Side-chain replacements in a nanobody against an acidobacterial protein

The target is a carboxypeptidase regulatory-like domain-containing protein from unclassified Acidobacteriota, possibly a single domain of it. All structures and binding effects described here come from computation rather than measurement.

Target sequence: MFSQPRPLLGQARPLLAQARNDPYVRYPAPPKSQAAIKNLVGEVVSSQGAKLAQAVVHLKDKKTLEVKTRIADAEGKYVFKGLDRDADYEVHAEYQGASSPNKNVSHFDDRDEIYLVLEIPSK

Starting nanobody sequence: DVQLQESGGGLVQAGGSLRLSCAASGSISSFALLGWWRQAPGKEREFVARILDDGSTKLADSVKGRFTISIDSAENTLALQMNRLKPEDTAVYYCFALRYRSYWGQGTQVTVSS

A model of the two together, with the target as the first chain:
């Protein structure tokens, strides 16, 4: 994500008026028909599909940089309730020194419950 | 990275129809959400329609009953069928895809004359 603030002194934002997609503009999500709590639910698994209990799941709000943490249960499951529907998040898991790739929870995704499997890669 | 390319825009009289297509590099089935947004001159970009990876769709109230969003698996494209077009549908239409991040096409102009 290019996170440059307002244009630097002496530099116009030449692409804003000419470019149709502006990386500094946060475009709106699909509308919600009713107020709903947004939840992230999922599993942490090995590359062979084994459920990884005790994996540590990190959810990062990409704007505030706040991180929430959950520990996967005996079935490898994790839950984050009450996400801000206007926020973007990154989520990944750690297990015995290995990390899953990051996955995004986008404000564009208008589902009330998002299900994401986090896979810890084999060596 | 993902490349999105819109086609099918143009000039049409009110009451007419257009079909927009969006070709994606890579498999169209790999995205959690595909959709169309539009932006008229001097206005903010607004939602038009989206389809989820489970096939469920949502359309903006202003286009419900006139527009249909679909995936053409054989052509690997996202489509927007626009019927009974009105002058207020005039805008640049952007293809959108969501995977590990958001991706936008460059847009295609739709102009509806009265």
């Amino acid at each position: 994500m290019f996170s440059q603030p307002r244009p630097l002194l002496g530099q116009a934002r030449p692409l804003l008026a000419q470019a149709r997609n502006d990386p500094y503009v946060r475009y709106p999500a699909p509308p919600k028909s009713q107020a709903a709590i947004k939840n992230l639910v999922g599993e942490v698994v090995s590359s062979q599909g084994a459920k990884l209990a005790q994996a540590v799941v990190h959810l990062k709000d990409k704007k505030t940089l706040e991180v929430k943490t959950r520990i996967a249960d005996a079935e490898g499951k994790y839950v984050f309730k009450g996400l801000d529907r206007d926020a973007d998040y990154e989520v990944h898991a750690e297990y015995q020194g290995a990390s899953s790739p990051n996955k995004n929870v986008s404000h564009f995704d208008d589902r009330d419950e998002i299900y994401l499997v986090l896979e810890i890669p084999s060596k | 990275d993902v490349q999105l390319q819109e086609s099918g825009g143009g000039l049409v009289q009110a009451g007419g129809s257009l079909r927009l297509s969006c070709a994606a590099s890579g498999s169209i089935s790999s995205f959690a959400l595909l959709g169309w947004w539009r932006q008229a001159p001097g206005k903010e970009r607004e939602f038009v329609a989206r389809i989820l990876d489970d096939g469920s769709t949502k359309l903006a109230d202003s286009v419900k009953g006139r527009f249909t969003i679909s995936i053409d698996s054989a052509e690997n494209t996202l489509a927007l069928q626009m019927n009974r077009l009105k002058p207020e549908d005039t805008a640049v239409y952007y293809c959108f895809a969501l995977r590990y991040r958001s991706y936008w096409g460059q847009g295609t102009q739709v102009t509806v004359s009265s």

Residues are numbered sequentially along each chain, not by an antibody scheme. The starting design sits mainly against two loop regions of the target. Framework residues, including Trp37, Arg45, Phe47, Tyr94 and Trp104, meet the stretch from target Arg20 to Pro31. CDR2 supplies salt bridges, from Arg50 and Lys58 to target Asp110 and from Asp53 to target Arg111. CDR3 gathers around target Phe108 and reaches target Asn104 on a strand. Each candidate is compared with the baseline, the best design up to that point.

1. On the matter of R50Q, predicted binding suffers greatly. Arg50, in CDR2, rests on target Pro30 and forms a salt bridge with target Asp110. Glutamine is polar but shorter and uncharged, and the candidate cannot be placed on the target with confidence. Loss of the charge pair is a likely cause.

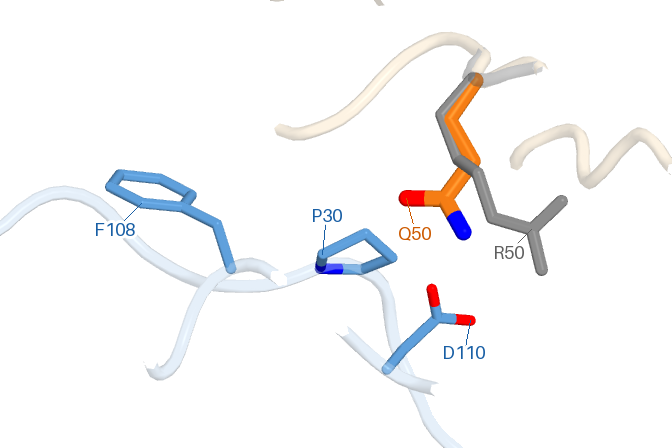
R50Q overlaid on the baseline pose near target Pro30, Phe108 and Asp110, with the old side chain gray, the new one orange and target residues blue. In every panel, a dashed line is a polar contact in that particular model; the text goes by what most predictions agree on, which may be fewer bonds.

2. In the event of R50L, affinity will probably fall sharply. Leucine could in principle pack on target Pro30, but it offers nothing to Asp110, and no reliable pose emerges. With polar and nonpolar neutral residues faring alike, the position appears to need arginine's charge and reach.

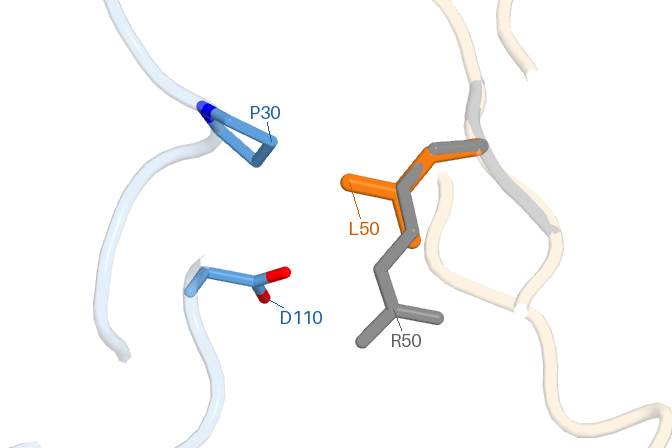
R50L overlaid on the baseline pose beside target Pro30 and Asp110.

3. L98I is expected to weaken the complex severely. Leu98, in CDR3, packs against target Ser106, Phe108 and Asp109, whereas the isoleucine candidate has no dependable placement. Isoleucine is just as large and hydrophobic but branches nearer the backbone, which suggests that shape matters here.

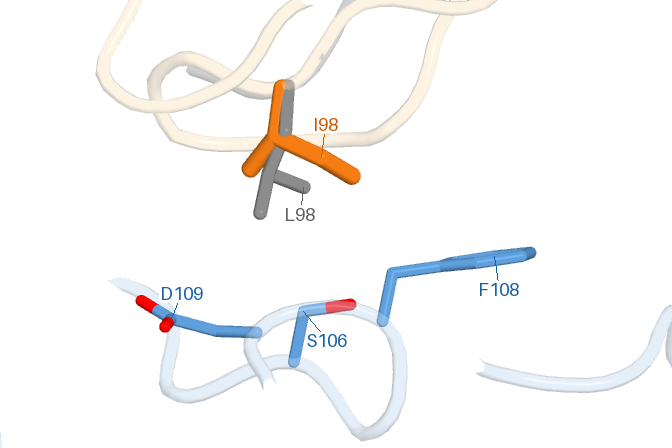
L98I overlaid on the baseline pose among target Ser106, Phe108 and Asp109.

4. With K58H, the modelled complex seems far more loosely bound. Lys58, in CDR2, hydrogen-bonds to the backbone of target Pro31 and pairs with target Asp110. Histidine is shorter and usually neutral, so it probably cannot serve both partners. The candidate's position on the target is uncertain.

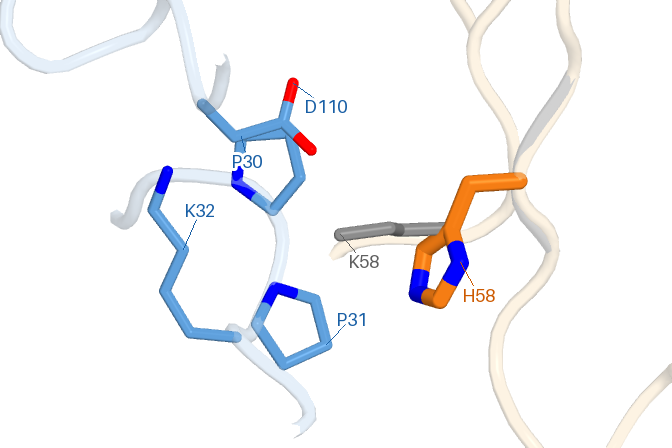
K58H overlaid on the baseline pose near target Pro30, Pro31, Lys32 and Asp110.

5. As for Y100N, predicted binding improves. Tyr100, in CDR3, hydrogen-bonds to target Asn104 only through its own backbone. Asparagine keeps that bond and uses its side-chain amide to reach the backbone of Asn104. A small polar group seems to suit this strand better than an aromatic ring. The candidate becomes the baseline.

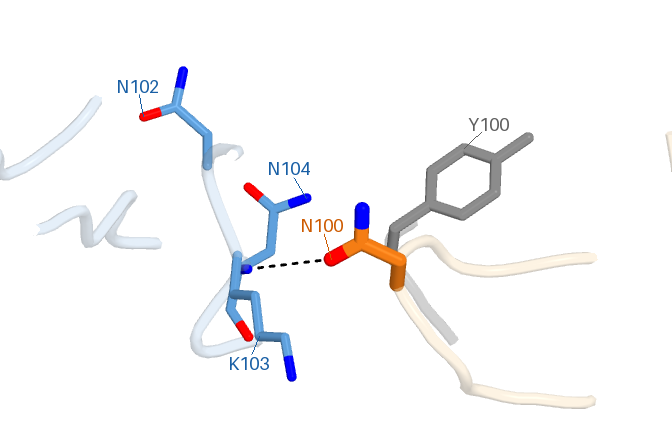
Y100N beside target Asn102, Lys103 and Asn104.

6. With F96V, affinity will probably drop steeply. Phe96, in CDR3, packs against the ring of target Phe108. Valine remains hydrophobic but is much smaller, and the candidate yields no trustworthy pose. The replacement plausibly leaves a gap beside a target residue on which several binder side chains converge.

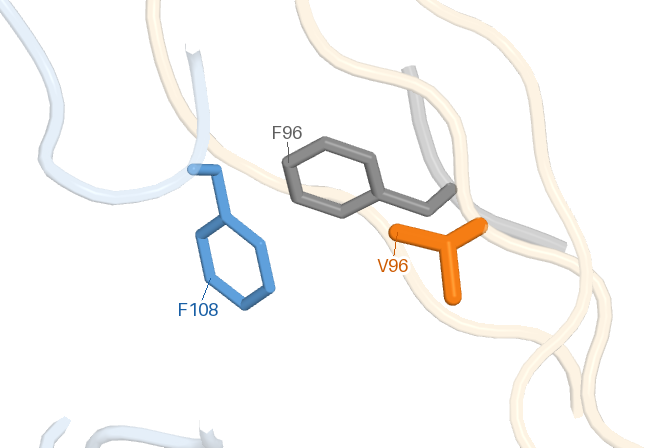
F96V beside target Phe108.

7. D53P is expected to strengthen the complex. Asp53, in CDR2, began in a salt bridge with target Arg111 but only grazes it in the current baseline, so there is little to lose. Proline makes no lasting target contact, while binder Asn100 gains a side-chain hydrogen bond to target Asn104. Proline may steady the loop, although the local contacts do not explain the gain. This candidate, carrying Y100N and D53P, becomes the baseline.

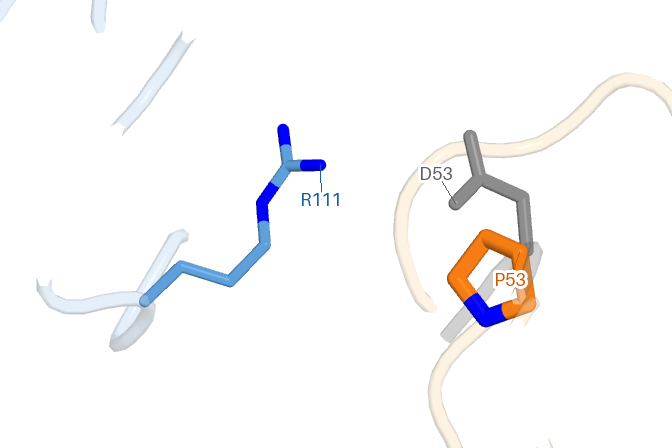
D53P near target Arg111.

8. With L33F, the predicted complex seems much less tightly bound. Leu33, in CDR1, only brushes target Phe108, Asp109 and Asp110, yet the phenylalanine candidate has no well-defined pose. A light contact need not mean spare room, and the larger ring may crowd this target loop.

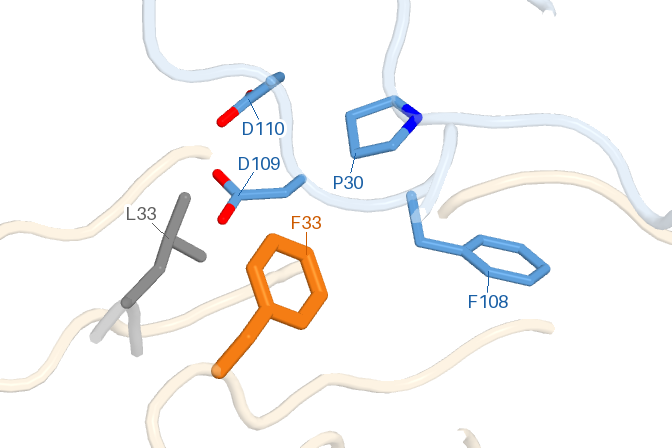
L33F near target Pro30, Phe108, Asp109 and Asp110.

9. In the case of S102F, computed binding suffers badly. Ser102, in CDR3, lies against target Phe108. A second ring might seem a natural partner, but the candidate cannot be positioned reliably. The space that accommodates serine is probably too small for it.

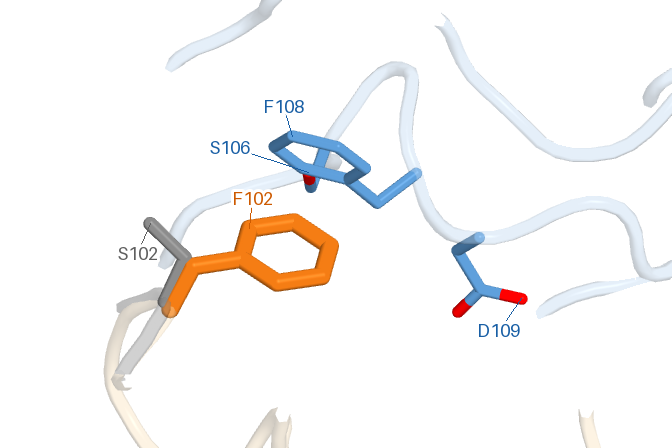
S102F overlaid on the baseline pose near target Ser106, Phe108 and Asp109.

10. Given L98N, affinity will probably decrease greatly. Asparagine resembles leucine in outline but puts a polar amide where Leu98 packs on target Ser106, Phe108 and Asp109, and no convincing pose results. Taken with L98I, this suggests that the site needs both leucine's shape and its nonpolar surface.

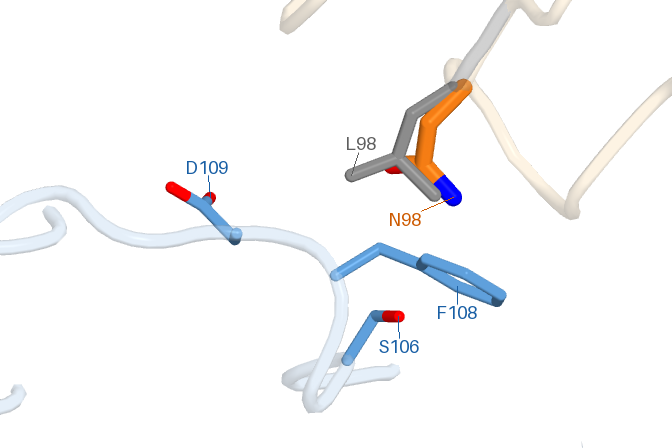
L98N overlaid on the baseline pose among target Ser106, Phe108 and Asp109.

11. S102P is expected to weaken the complex. Proline still packs on target Phe108, as serine does, and binder Arg45 gains a hydrogen bond to target Tyr27. However, binder Tyr94 loses its packing on target Arg20, and Asn100 loses its bond to the side chain of target Asn104. Proline seems to fit better than phenylalanine, but its constrained backbone may shift the rest of the interface.

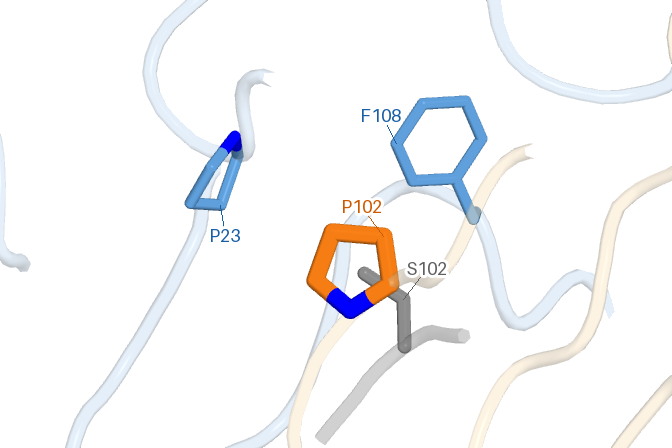
S102P with target Pro23 and Phe108.

12. With L52A, the modelled complex seems more loosely bound. Leu52, in CDR2, packs on target Arg111, whose long side chain offers nonpolar surface as well as charge. Alanine holds no steady contact, presumably because it is too short. Binder Leu33 gains packing on target Asp109, but Asn100 again loses its bond to the side chain of Asn104.

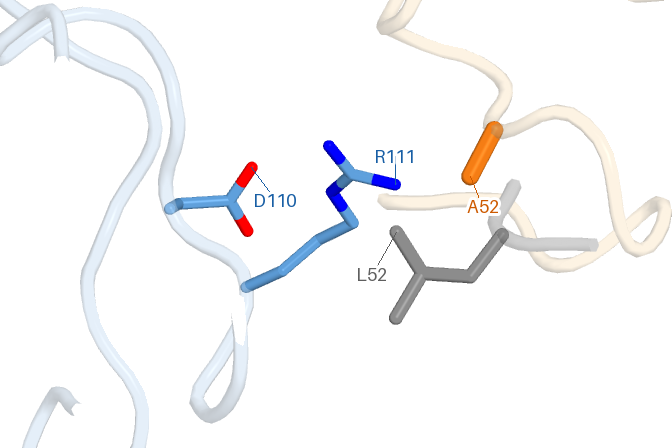
L52A near target Asp110 and Arg111.

13. On the matter of L52R, predicted binding suffers heavily. The replacement puts a positive charge where leucine lay against target Arg111, and the binding geometry becomes uncertain. Repulsion or crowding could be responsible. Together with L52A, the result points to a medium-sized nonpolar side chain.

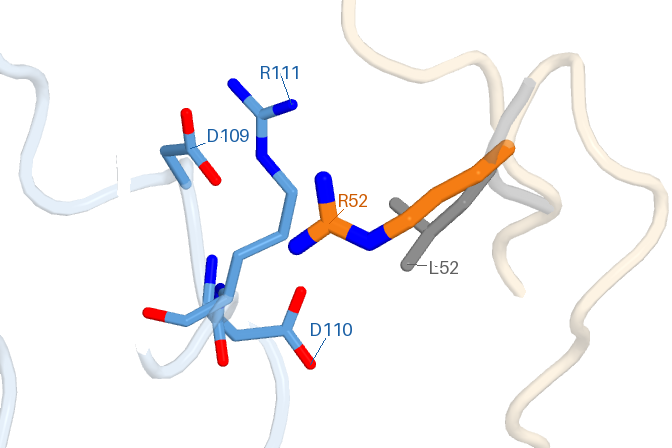
L52R overlaid on the baseline pose near target Asp109, Asp110 and Arg111.

14. In the event of L34M, affinity will probably stay about the same. Neither leucine nor methionine at this CDR1 position keeps up a contact with the target, so exchanging similar hydrophobic residues has little to disturb. The baseline retains leucine.

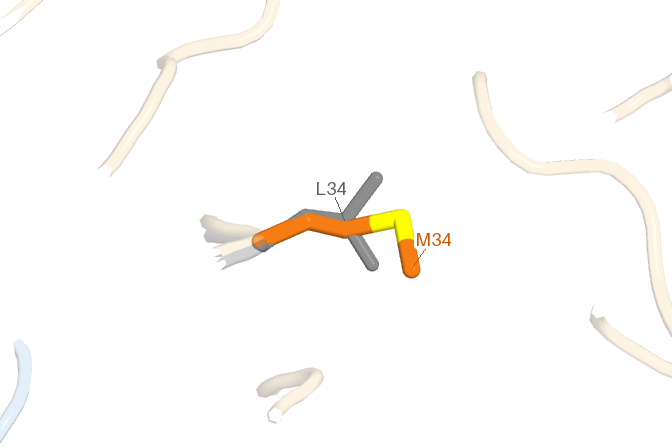
L34M, with no target residue close enough to be drawn.

15. L33R is expected to weaken the complex greatly. Leu33 lies lightly against target Phe108, Asp109 and Asp110, and those acidic residues might appear to invite arginine. The candidate nevertheless lacks a credible pose. Since phenylalanine fares similarly, limited room is the simplest shared explanation.

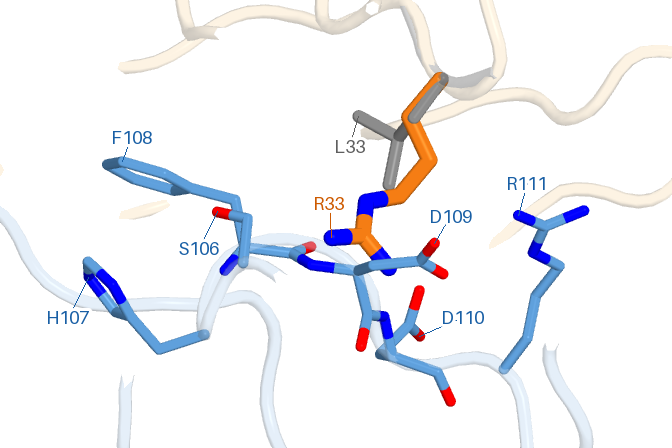
L33R overlaid on the baseline pose beside the target stretch from Ser106 to Arg111.

16. With K58N, the predicted complex seems far looser. Asparagine can donate hydrogen bonds, but it lacks the length and charge with which Lys58 links the backbone of target Pro31 to Asp110. As with histidine, no secure placement is found, which supports a need for a long, positive side chain.

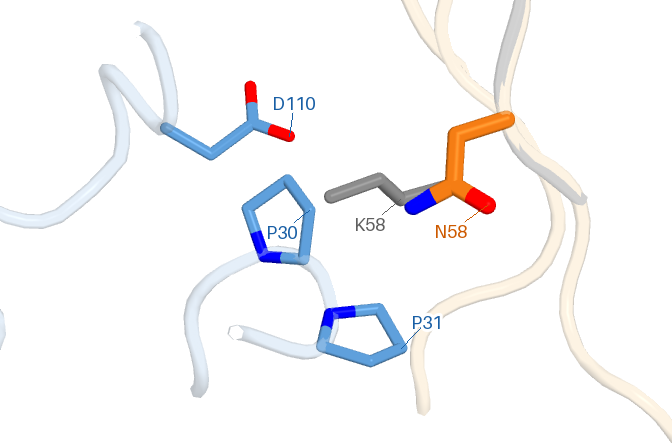
K58N overlaid on the baseline pose near target Pro30, Pro31 and Asp110.

The best design overall is candidate 7, which carries D53P and Y100N. It is predicted to bind far better than the starting design, with moderate confidence in the modelled interface.

Final nanobody sequence: DVQLQESGGGLVQAGGSLRLSCAASGSISSFALLGWWRQAPGKEREFVARILPDGSTKLADSVKGRFTISIDSAENTLALQMNRLKPEDTAVYYCFALRNRSYWGQGTQVTVSS

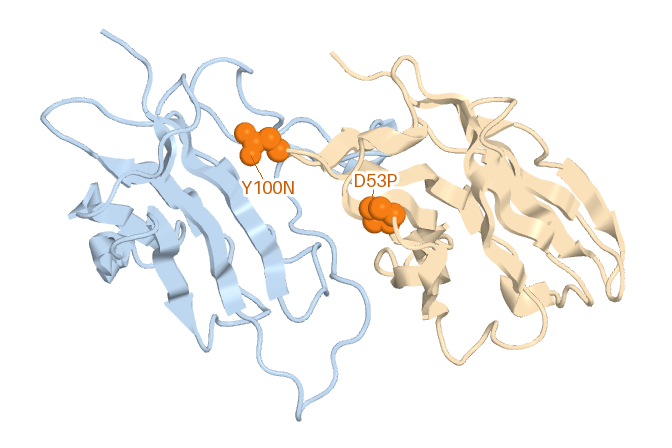
The whole final complex, with the target pale blue, the binder pale orange and the side chains that differ from the start as orange spheres.

For this target, the predictions favor long, positive side chains facing Asp110, supplied by binder Arg50 and Lys58. Around target Phe108 they favor a close fit, with an aromatic ring at binder position 96, leucine at 98 and a small serine at 102. Binder Leu52 suits the flank of target Arg111, and asparagine at 100 suits the hydrogen-bonding groups of target Asn104. Proline is favored over aspartate at 53, although it makes no steady contact. Framework residues Trp37, Arg45, Phe47, Val92, Tyr94 and Trp104 also carry the interface, along with backbone bonds from Gly105 and Gln106, but no replacement tests them.

The predictions argue against neutral residues at binder positions 50 and 58, added bulk at 33, a ring or proline at 102, smaller side chains at 52 and 96, and a positive charge at 52. At position 98, even a change as modest as leucine to isoleucine is disfavored.